Mutations in a nanobody against a DUF3291 domain-containing protein

The target was a DUF3291 domain-containing protein, or possibly one domain of it: MNKFHLAQVNIAKMLGSFNDPVMKPFFDNVERMNAIADSSPGFVWRLKDEDKEEATHLFKEDNLIINLSVWESPKDLFNYTYHSGHIEVFKRKKEWFSKLKMLHMAFWYIPEHTKPSIKEAHNRLMYINAYGETPYAFNFKNIFSAEDALDYKPITQ

The starting binder was a nanobody of 116 residues: QVQLQESGGGLVQAGGSLRLSCVASGRTISDNVMVWFRQAPGKERKFVAAIFGKNIFFAESVKGRFTISRDNAKNTVHLQMNSLKPEDTAVYYCHSADDDFEDVYWGKGTQVTVSS

The predicted pose of the binder on its target:
């Protein structure tokens, strides 16, 4: 059996378009946050050139940011989340993003050397919104192992 | 809405111990990610320790000296700090986030000063 990695998605709806001056401080921080992620222990991959048309179509939302990344483990993702400049983003989140009425983050396991798609990420987000944390889609509140995911039989939709 | 209140800071000699507490009100924290950060003068805020579910993580600089626990009955997270060093001097902040980081909460901080 091949090793598994952890895929992570989160979505956020901007208060303004990409070029709106209100968003500038957020985008000034994105490059630094991405550089920190790229050099973090356990980092595998992140979506760099998202297909905004696909994301808009799938999520039915304009001004949506989708963050999609792969990590060797939930611990590695946690260390990045709390050892990096993410505190700056969390402090100022409401300056840039509106509150969505759904769960915005999901984690799941993928075989190593594979990459998740935006379509797969959307499916995992819909699943955690419908069923809560399961080995198919979870978050930091309830972390499962790769073995849990192998033993789990998702409800087909 | 959640309010976080830290306590237990103070002045202590190097080698000493302190026990910090973070009490949450307005919401149960038993299922939340609970994190301690610290900020030394003129420095950025840095991760210290976290507890979420069955998982506990520490910054390398405090591993083996600090422990973290929670008391769900009192809606409280504790940071036990042993073998304190002058470089542990900082304001210590309690942080909590809900399931998908939609809402994040910070305490006002408690000062820890370690004299040589």
């Amino acid at each position: 059996m091949n090793k598994f990695h952890l895929a992570q998605v989160n979505i956020a709806k901007m208060l303004g378009s990409f070029n709106d001056p209100v968003m500038k401080p957020f985008f000034d921080n994105v490059e630094r946050m991405n550089a920190i992620a790229d050099s973090s222990p356990g980092f595998v991959w992140r979506l760099k050139d998202e297909d905004k048309e696909e994301a808009t179509h799938l999520f039915k939302e304009d001004n949506l940011i989708i963050n999609l990344s792969v990590w060797e483990s939930p611990k590695d993702l946690f260390n990045y989340t709390y050892h990096s400049g993410h505190i700056e983003v969390f402090k100022r989140k409401k300056e840039w993003f509106s509150k969505l009425k759904m769960l915005h983050m999901a984690f799941w396991y993928i075989p190593e050397h594979t990459k998740p798609s935006i379509k797969e990420a959307h499916n995992r987000l819909m699943y955690i919104n419908a069923y809560g944390e399961t080995p198919y889609a979870f978050n930091f509140k309830n972390i499962f192992s790769a073995e849990d995911a192998l033993d789990y039989k998702p409800i087909t939709q | 809405q959640v309010q976080l209140q830290e306590s237990g800071g103070g002045l202590v000699q190097a080698g000493g111990s302190l026990r910090l507490s973070c009490v949450a009100s307005g919401r149960t924290i038993s299922d939340n990610v609970m994190v301690w950060f610290r900020q030394a003068p003129g420095k950025e805020r840095k991760f210290v320790a976290a507890i979420f579910g069955k998982n506990i993580f520490f910054a390398e600089s405090v591993k083996g000296r600090f422990t973290i626990s929670r008391d769900n009955a009192k809606n409280t997270v504790h940071l036990q700090m042993n073998s304190l060093k002058p470089e542990d001097t900082a304001v210590y902040y309690c942080h909590s986030a809900d399931d998908d980081f939609e809402d994040v909460y910070w305490g006002k901080g408690t000062q820890v000063t370690v004299s040589s």

Numbering is sequential along each chain and follows no antibody scheme. The site on the target combined a helical surface, bearing hydrophobic F78, Y82, I87 and F90 between K75, K93 and K94, with two loops, roughly F97 to H104 and F140 to F144. At the start, the binder's framework, CDR1 and CDR2 covered much of the helical surface, while its acidic CDR3 reached toward several target lysines. The structures and every effect on binding came from computational prediction, and none was measured. Each variant was built on the running best, the best design up to that point.

Against the running best, the D99->L variant tied on predicted affinity. In CDR3, D99 had formed a salt bridge with target K141, whereas leucine only grazed target N139 and K141. The bridge therefore seemed to contribute little, as is common for charge pairs that compete with water. The starting design stayed in place.

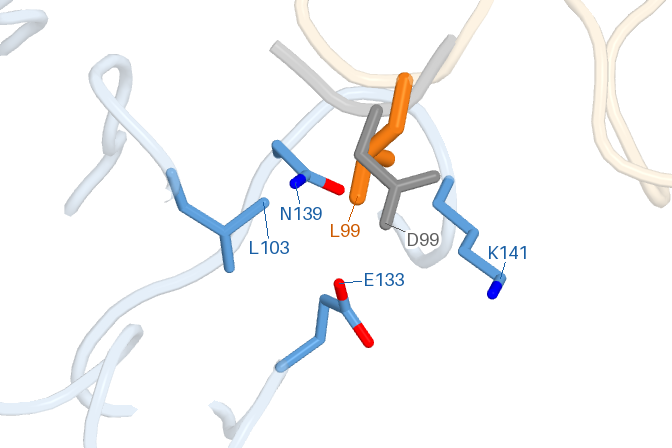
D99->L near target N139 and K141, with the old side chain in gray, the new one in orange and target residues in blue. Throughout, dashed lines are the polar contacts of just the one model drawn; the text follows the consensus of the predictions, so the two can differ.

The combined V35->F and A50->I change was predicted to hurt binding severely and was dropped. V35 in CDR1 had rested against target Y82, and A50 in CDR2 against target F78. The variant could not be placed reliably on the target, so its contacts were unknown. Larger side chains may have lacked room against these rings, though either mutation could have been responsible.

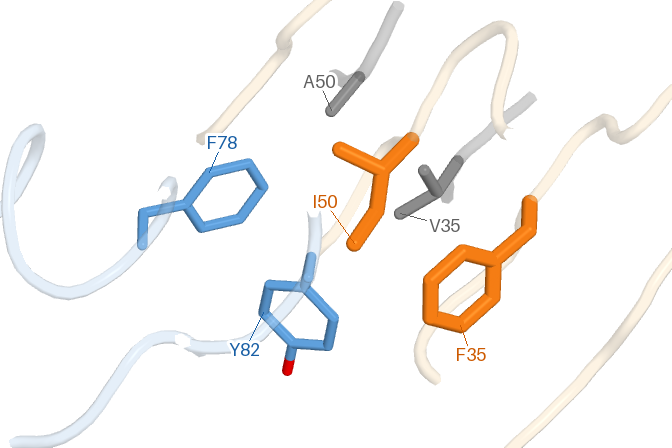
V35->F and A50->I with target F78 and Y82.

In the D100->Q variant, modelled binding was stronger than in the running best. This CDR3 aspartate had lain against target L103, H104 and M105 and hydrogen bonded to the backbone of H104. Glutamine still packed against the first two and bonded to the backbones of both H104 and M105. Its longer, neutral side chain can donate as well as accept hydrogen bonds, which probably suited this stretch of backbone. Q100 was carried forward.

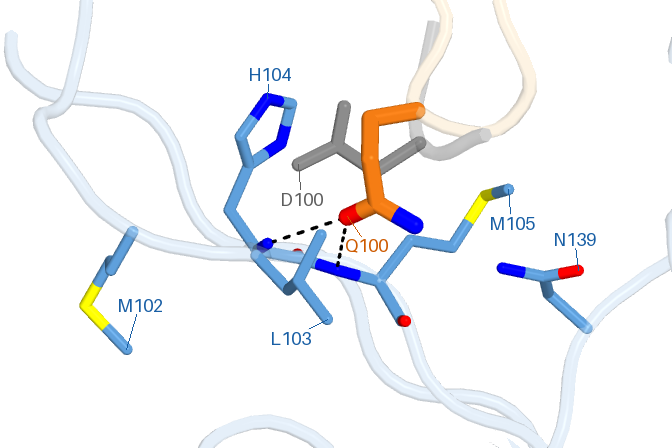
D100->Q with target L103, H104 and M105.

According to the prediction, E102->D with D103->E likely had no real effect on binding. The shorter D102 in CDR3 retained the salt bridge to target K93 and the hydrogen bond to target H104, while the longer acid at binder position 103 switched from target K99 to K94. With several flexible lysines nearby, acids of either length could apparently find a partner. Neither mutation was kept.

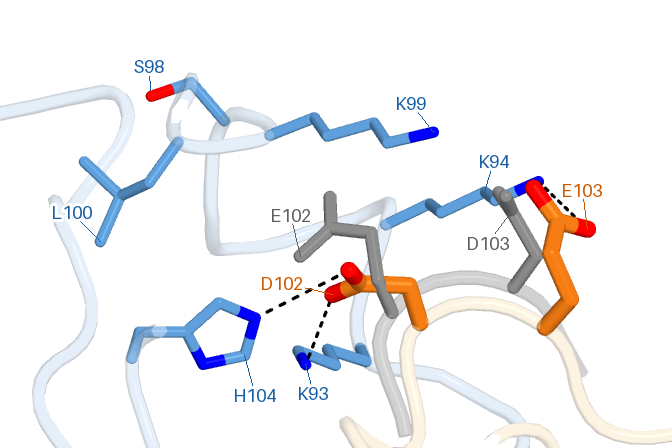
E102->D and D103->E with target K93, K94, K99 and H104.

Against the running best, the E102->W variant won on predicted affinity and was adopted. The glutamate's salt bridge to target K93 and hydrogen bond to target H104 gave way to a tryptophan lying against target K93, K94, F97, S98 and K99, with its backbone hydrogen bonded to K93. Lysines carry long hydrocarbon stems beneath their charges, and covering this patch with a broad ring was plausibly worth more than pairing with one charge.

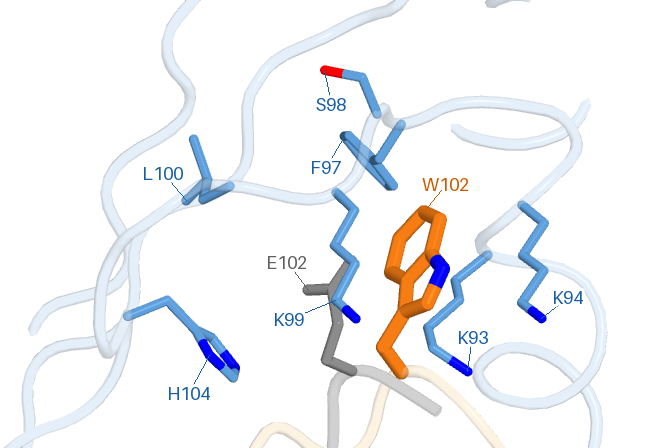
E102->W with target K93, K94, F97, S98 and K99.

The I29->V and F101->Y change was computed to be neutral for binding. Position 29 in CDR1 made no lasting contact with either side chain. In CDR3, tyrosine preserved the phenylalanine's contact with target F90 and its backbone hydrogen bond to target K93, and also reached target Y82 and I87. Meanwhile, binder W102 lost its own backbone bond to that lysine. The added packing brought no net gain, and the pair was set aside.

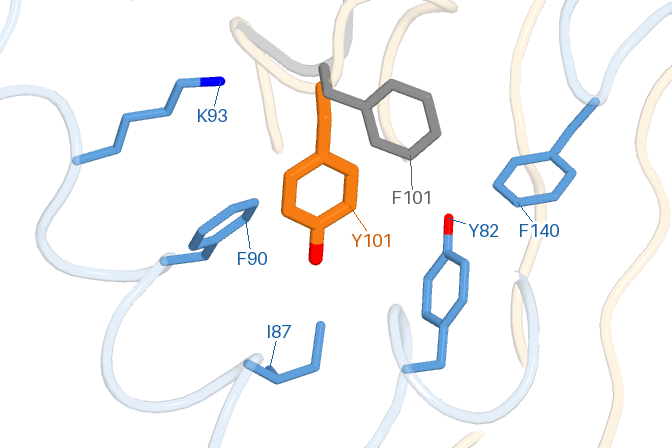
F101->Y with target Y82, I87, F90 and K93.

In the variant with D99->W and W102->Y, predicted binding was weaker than in the running best. W99 traded the salt bridge to target K141 for packing against target N139 and K141. Y102 hydrogen bonded to the target backbone at S98, K99 and L100, but packed only against target K99 and H104. Losing the broad cover of W102 was a plausible cause, since the salt bridge had been dispensable earlier, but bulk at binder position 99 could also have mattered. Both mutations were discarded.

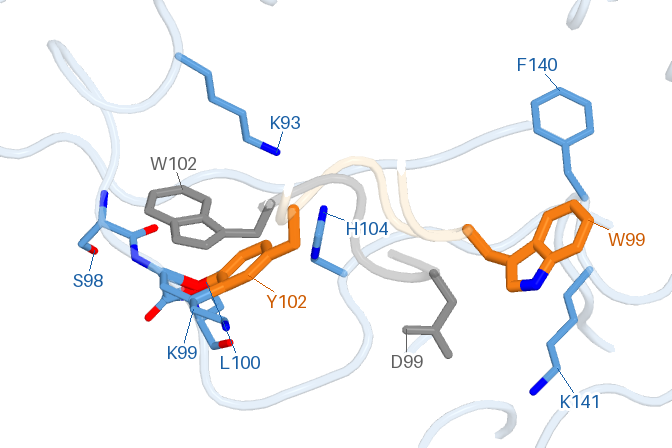
W102->Y and D99->W with target S98, K99, L100, H104 and K141.

From what the model said, K54->R likely left binding unchanged. This CDR2 lysine had only brushed target K141, and arginine likewise only brushed target N142. Exchanging one positive side chain for another at the rim seemed to alter little, and K54 was retained.

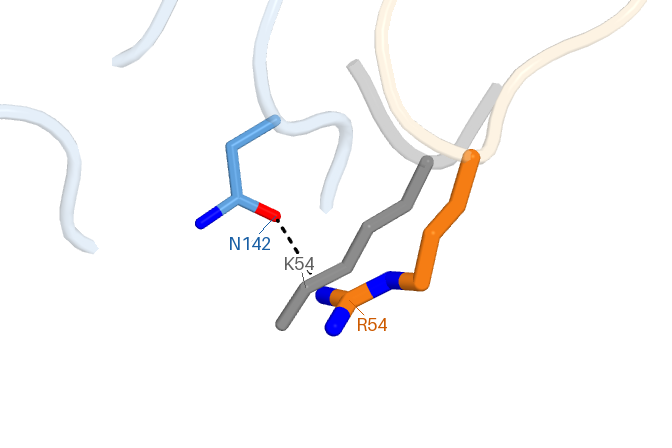
K54->R with target N142.

Against the running best, the F101->L variant came out level on computed affinity. Leucine maintained the contact with target F90 and added target M105 and F140, although the backbone hydrogen bond to target K93 disappeared. In this background, a branched hydrophobic side chain could apparently stand in for the ring. The binder kept F101.

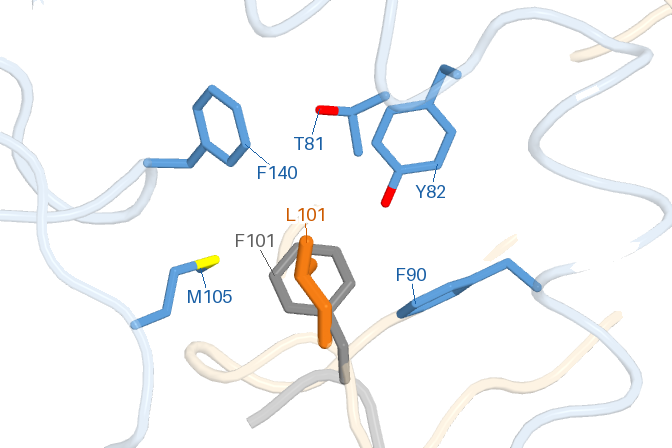
F101->L with target F90, M105 and F140.

The D31->N change was neutral for predicted binding. D31 in CDR1 had made only glancing contact with target K141, and asparagine made no consistent contact at all. The negative charge appeared to matter little despite the nearby lysine, and the mutation was not taken up.

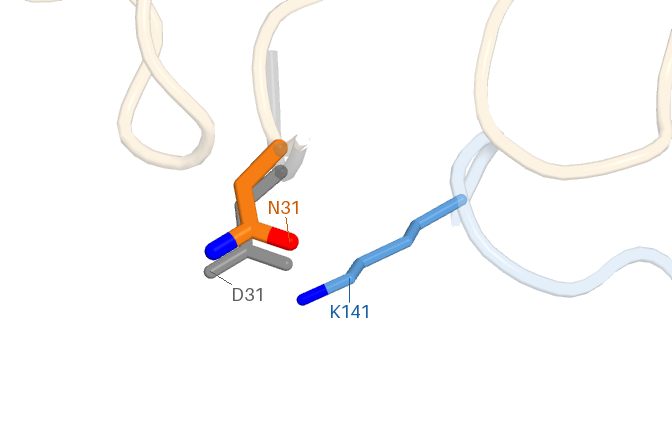
D31->N with target K141.

In the variant with D99->E and V104->Q, the modelled hold on the target was stronger than in the running best. E99 preserved the salt bridge to target K141 and reached target L103, though it also came near the like charge of target E133. Farther along CDR3, V104 had scarcely met target F90 and K93, whereas glutamine lay against F90 and hydrogen bonded to its backbone. Hydrogen bonding to target K93 also moved from the backbones of binder F101 and W102 to that of Q100. Extra reach may have helped at either position, but their contributions were not separated. Both mutations were carried forward.

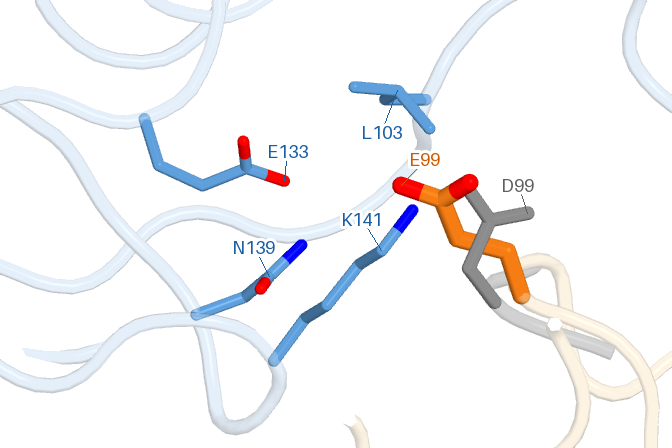
D99->E with target L103, E133, N139 and K141.

By the model's account, F52->N with G53->R likely enhanced binding. In CDR2, F52 had packed against target F140 and K141, while G53 had hardly engaged the target. N52 stayed against target K141 and hydrogen bonded to the backbone of target F140. R53 formed a backbone-to-backbone hydrogen bond with target K141 and leaned on target N142, and binder D31 and V33 gained contacts with the same loop. This suggested a closer, more polar fit to the loop's backbone, although neither mutation could be credited alone. The pair joined the running best.

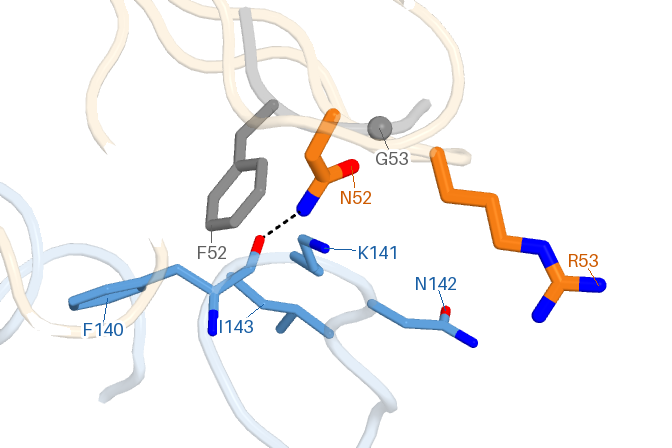
F52->N and G53->R with target F140, K141, N142 and I143.

Against the running best, the F101->G variant lost on predicted affinity and was rejected. By this stage the binder's ring sat against target T81, Y82, I87 and F90, whereas glycine only skimmed target F90 and K93. Removing the side chain probably left this largely hydrophobic patch uncovered and may also have loosened CDR3.

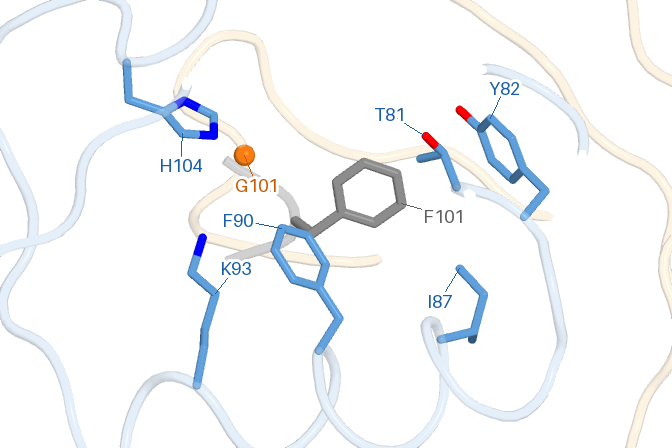
F101->G with target T81, Y82, I87, F90 and K93.

The F57->A change was computed to hurt binding greatly. F57 in CDR2 had spanned target K75 and F78 on the helical surface and target I143 in the adjoining loop. Alanine reached only F78. The size of the loss suggested that the ring anchored the binder across both parts of the site, which a methyl group was too short to do. F57 stayed.

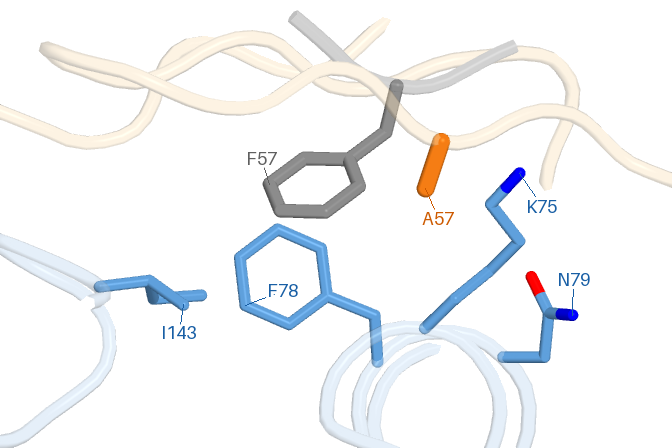
F57->A with target K75, F78 and I143.

In the F101->L variant, now made on the updated design, predicted binding was weaker than in the running best. Leucine touched target F90 and M105 but gave up the ring's contacts with target T81, Y82 and I87, and the backbones of binder D31 and Q100 lost their hydrogen bonds to the target. When the same mutation had tied earlier, F101 had been packing against target F90 alone. The ring had since become more fully engaged, so there was presumably more to lose. Leucine was again left out.

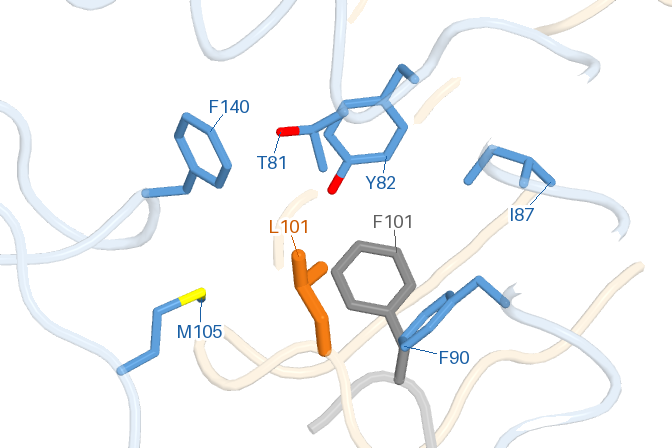
F101->L with target T81, Y82, I87, F90 and M105.

The prediction indicated that V33->G with R53->Q likely diminished binding. V33 in CDR1 had nestled against target F78, F140 and K141, and R53 had held the backbone of target K141 while touching N142. Neither replacement kept a stable contact, and binder D31 and N52 also lost contacts with target K141. The grip on this loop seemed to have slackened as a whole, through either mutation or both, and the variant was dropped.

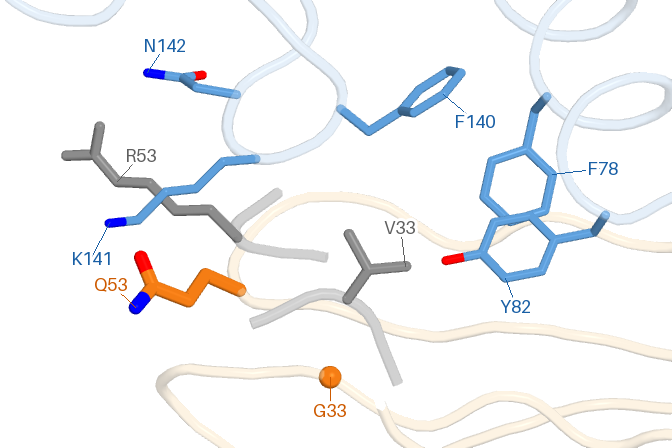
V33->G and R53->Q with target F78, F140, K141 and N142.

Against the running best, the D31->S variant tied on expected affinity. Binder D31 now hydrogen bonded to target K141 through its backbone, and serine did the same. Together with the earlier asparagine result, this suggested that the position tolerated various small polar side chains. D31 was retained.

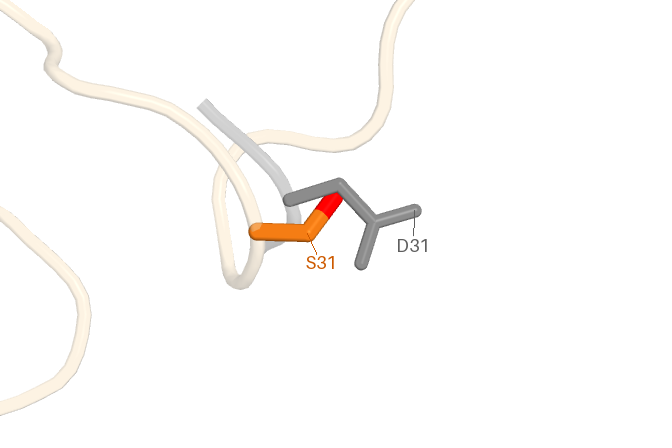
D31->S, with no target residue close enough to be drawn.

The best design overall carried F52->N, G53->R, D99->E, D100->Q, E102->W and V104->Q, and was predicted to bind far better than the start: QVQLQESGGGLVQAGGSLRLSCVASGRTISDNVMVWFRQAPGKERKFVAAINRKNIFFAESVKGRFTISRDNAKNTVHLQMNSLKPEDTAVYYCHSADEQFWDQYWGKGTQVTVSS

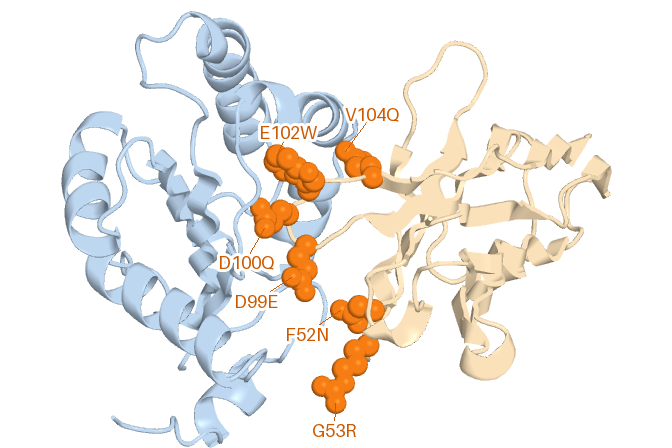
The whole final complex, with the target in pale blue, the binder in pale orange and the side chains that differ from the start as orange spheres.

The predictions favored a binder with aromatic side chains at three places: F57 across target K75, F78 and I143; F101 against target T81, Y82, I87 and F90; and W102 along the lysine-rich target patch from K93 to K99. Tyrosine and leucine were tolerated at binder position 101 in an earlier background, but leucine fell behind in the later one. Around the rings, the predictions favored polar groups able to meet the target's backbone, most clearly binder Q100. The binder pairs N52 with R53 and E99 with Q104 were favored too, though only tested jointly as additions. Small binder residues V33, V35 and A50 sat against the target's rings, alongside framework F37, F47 and W106, which were never varied.

The changes to avoid, on these predictions, were stripping the ring from binder position 57 or 101, enlarging 35 and 50 together, and pairing V33->G with R53->Q or D99->W with W102->Y. Conservative swaps at binder positions 31 and 54 offered nothing. Despite its many lysines, this site appeared to reward broad packing and hydrogen bonds to its backbone more than negative charge alone.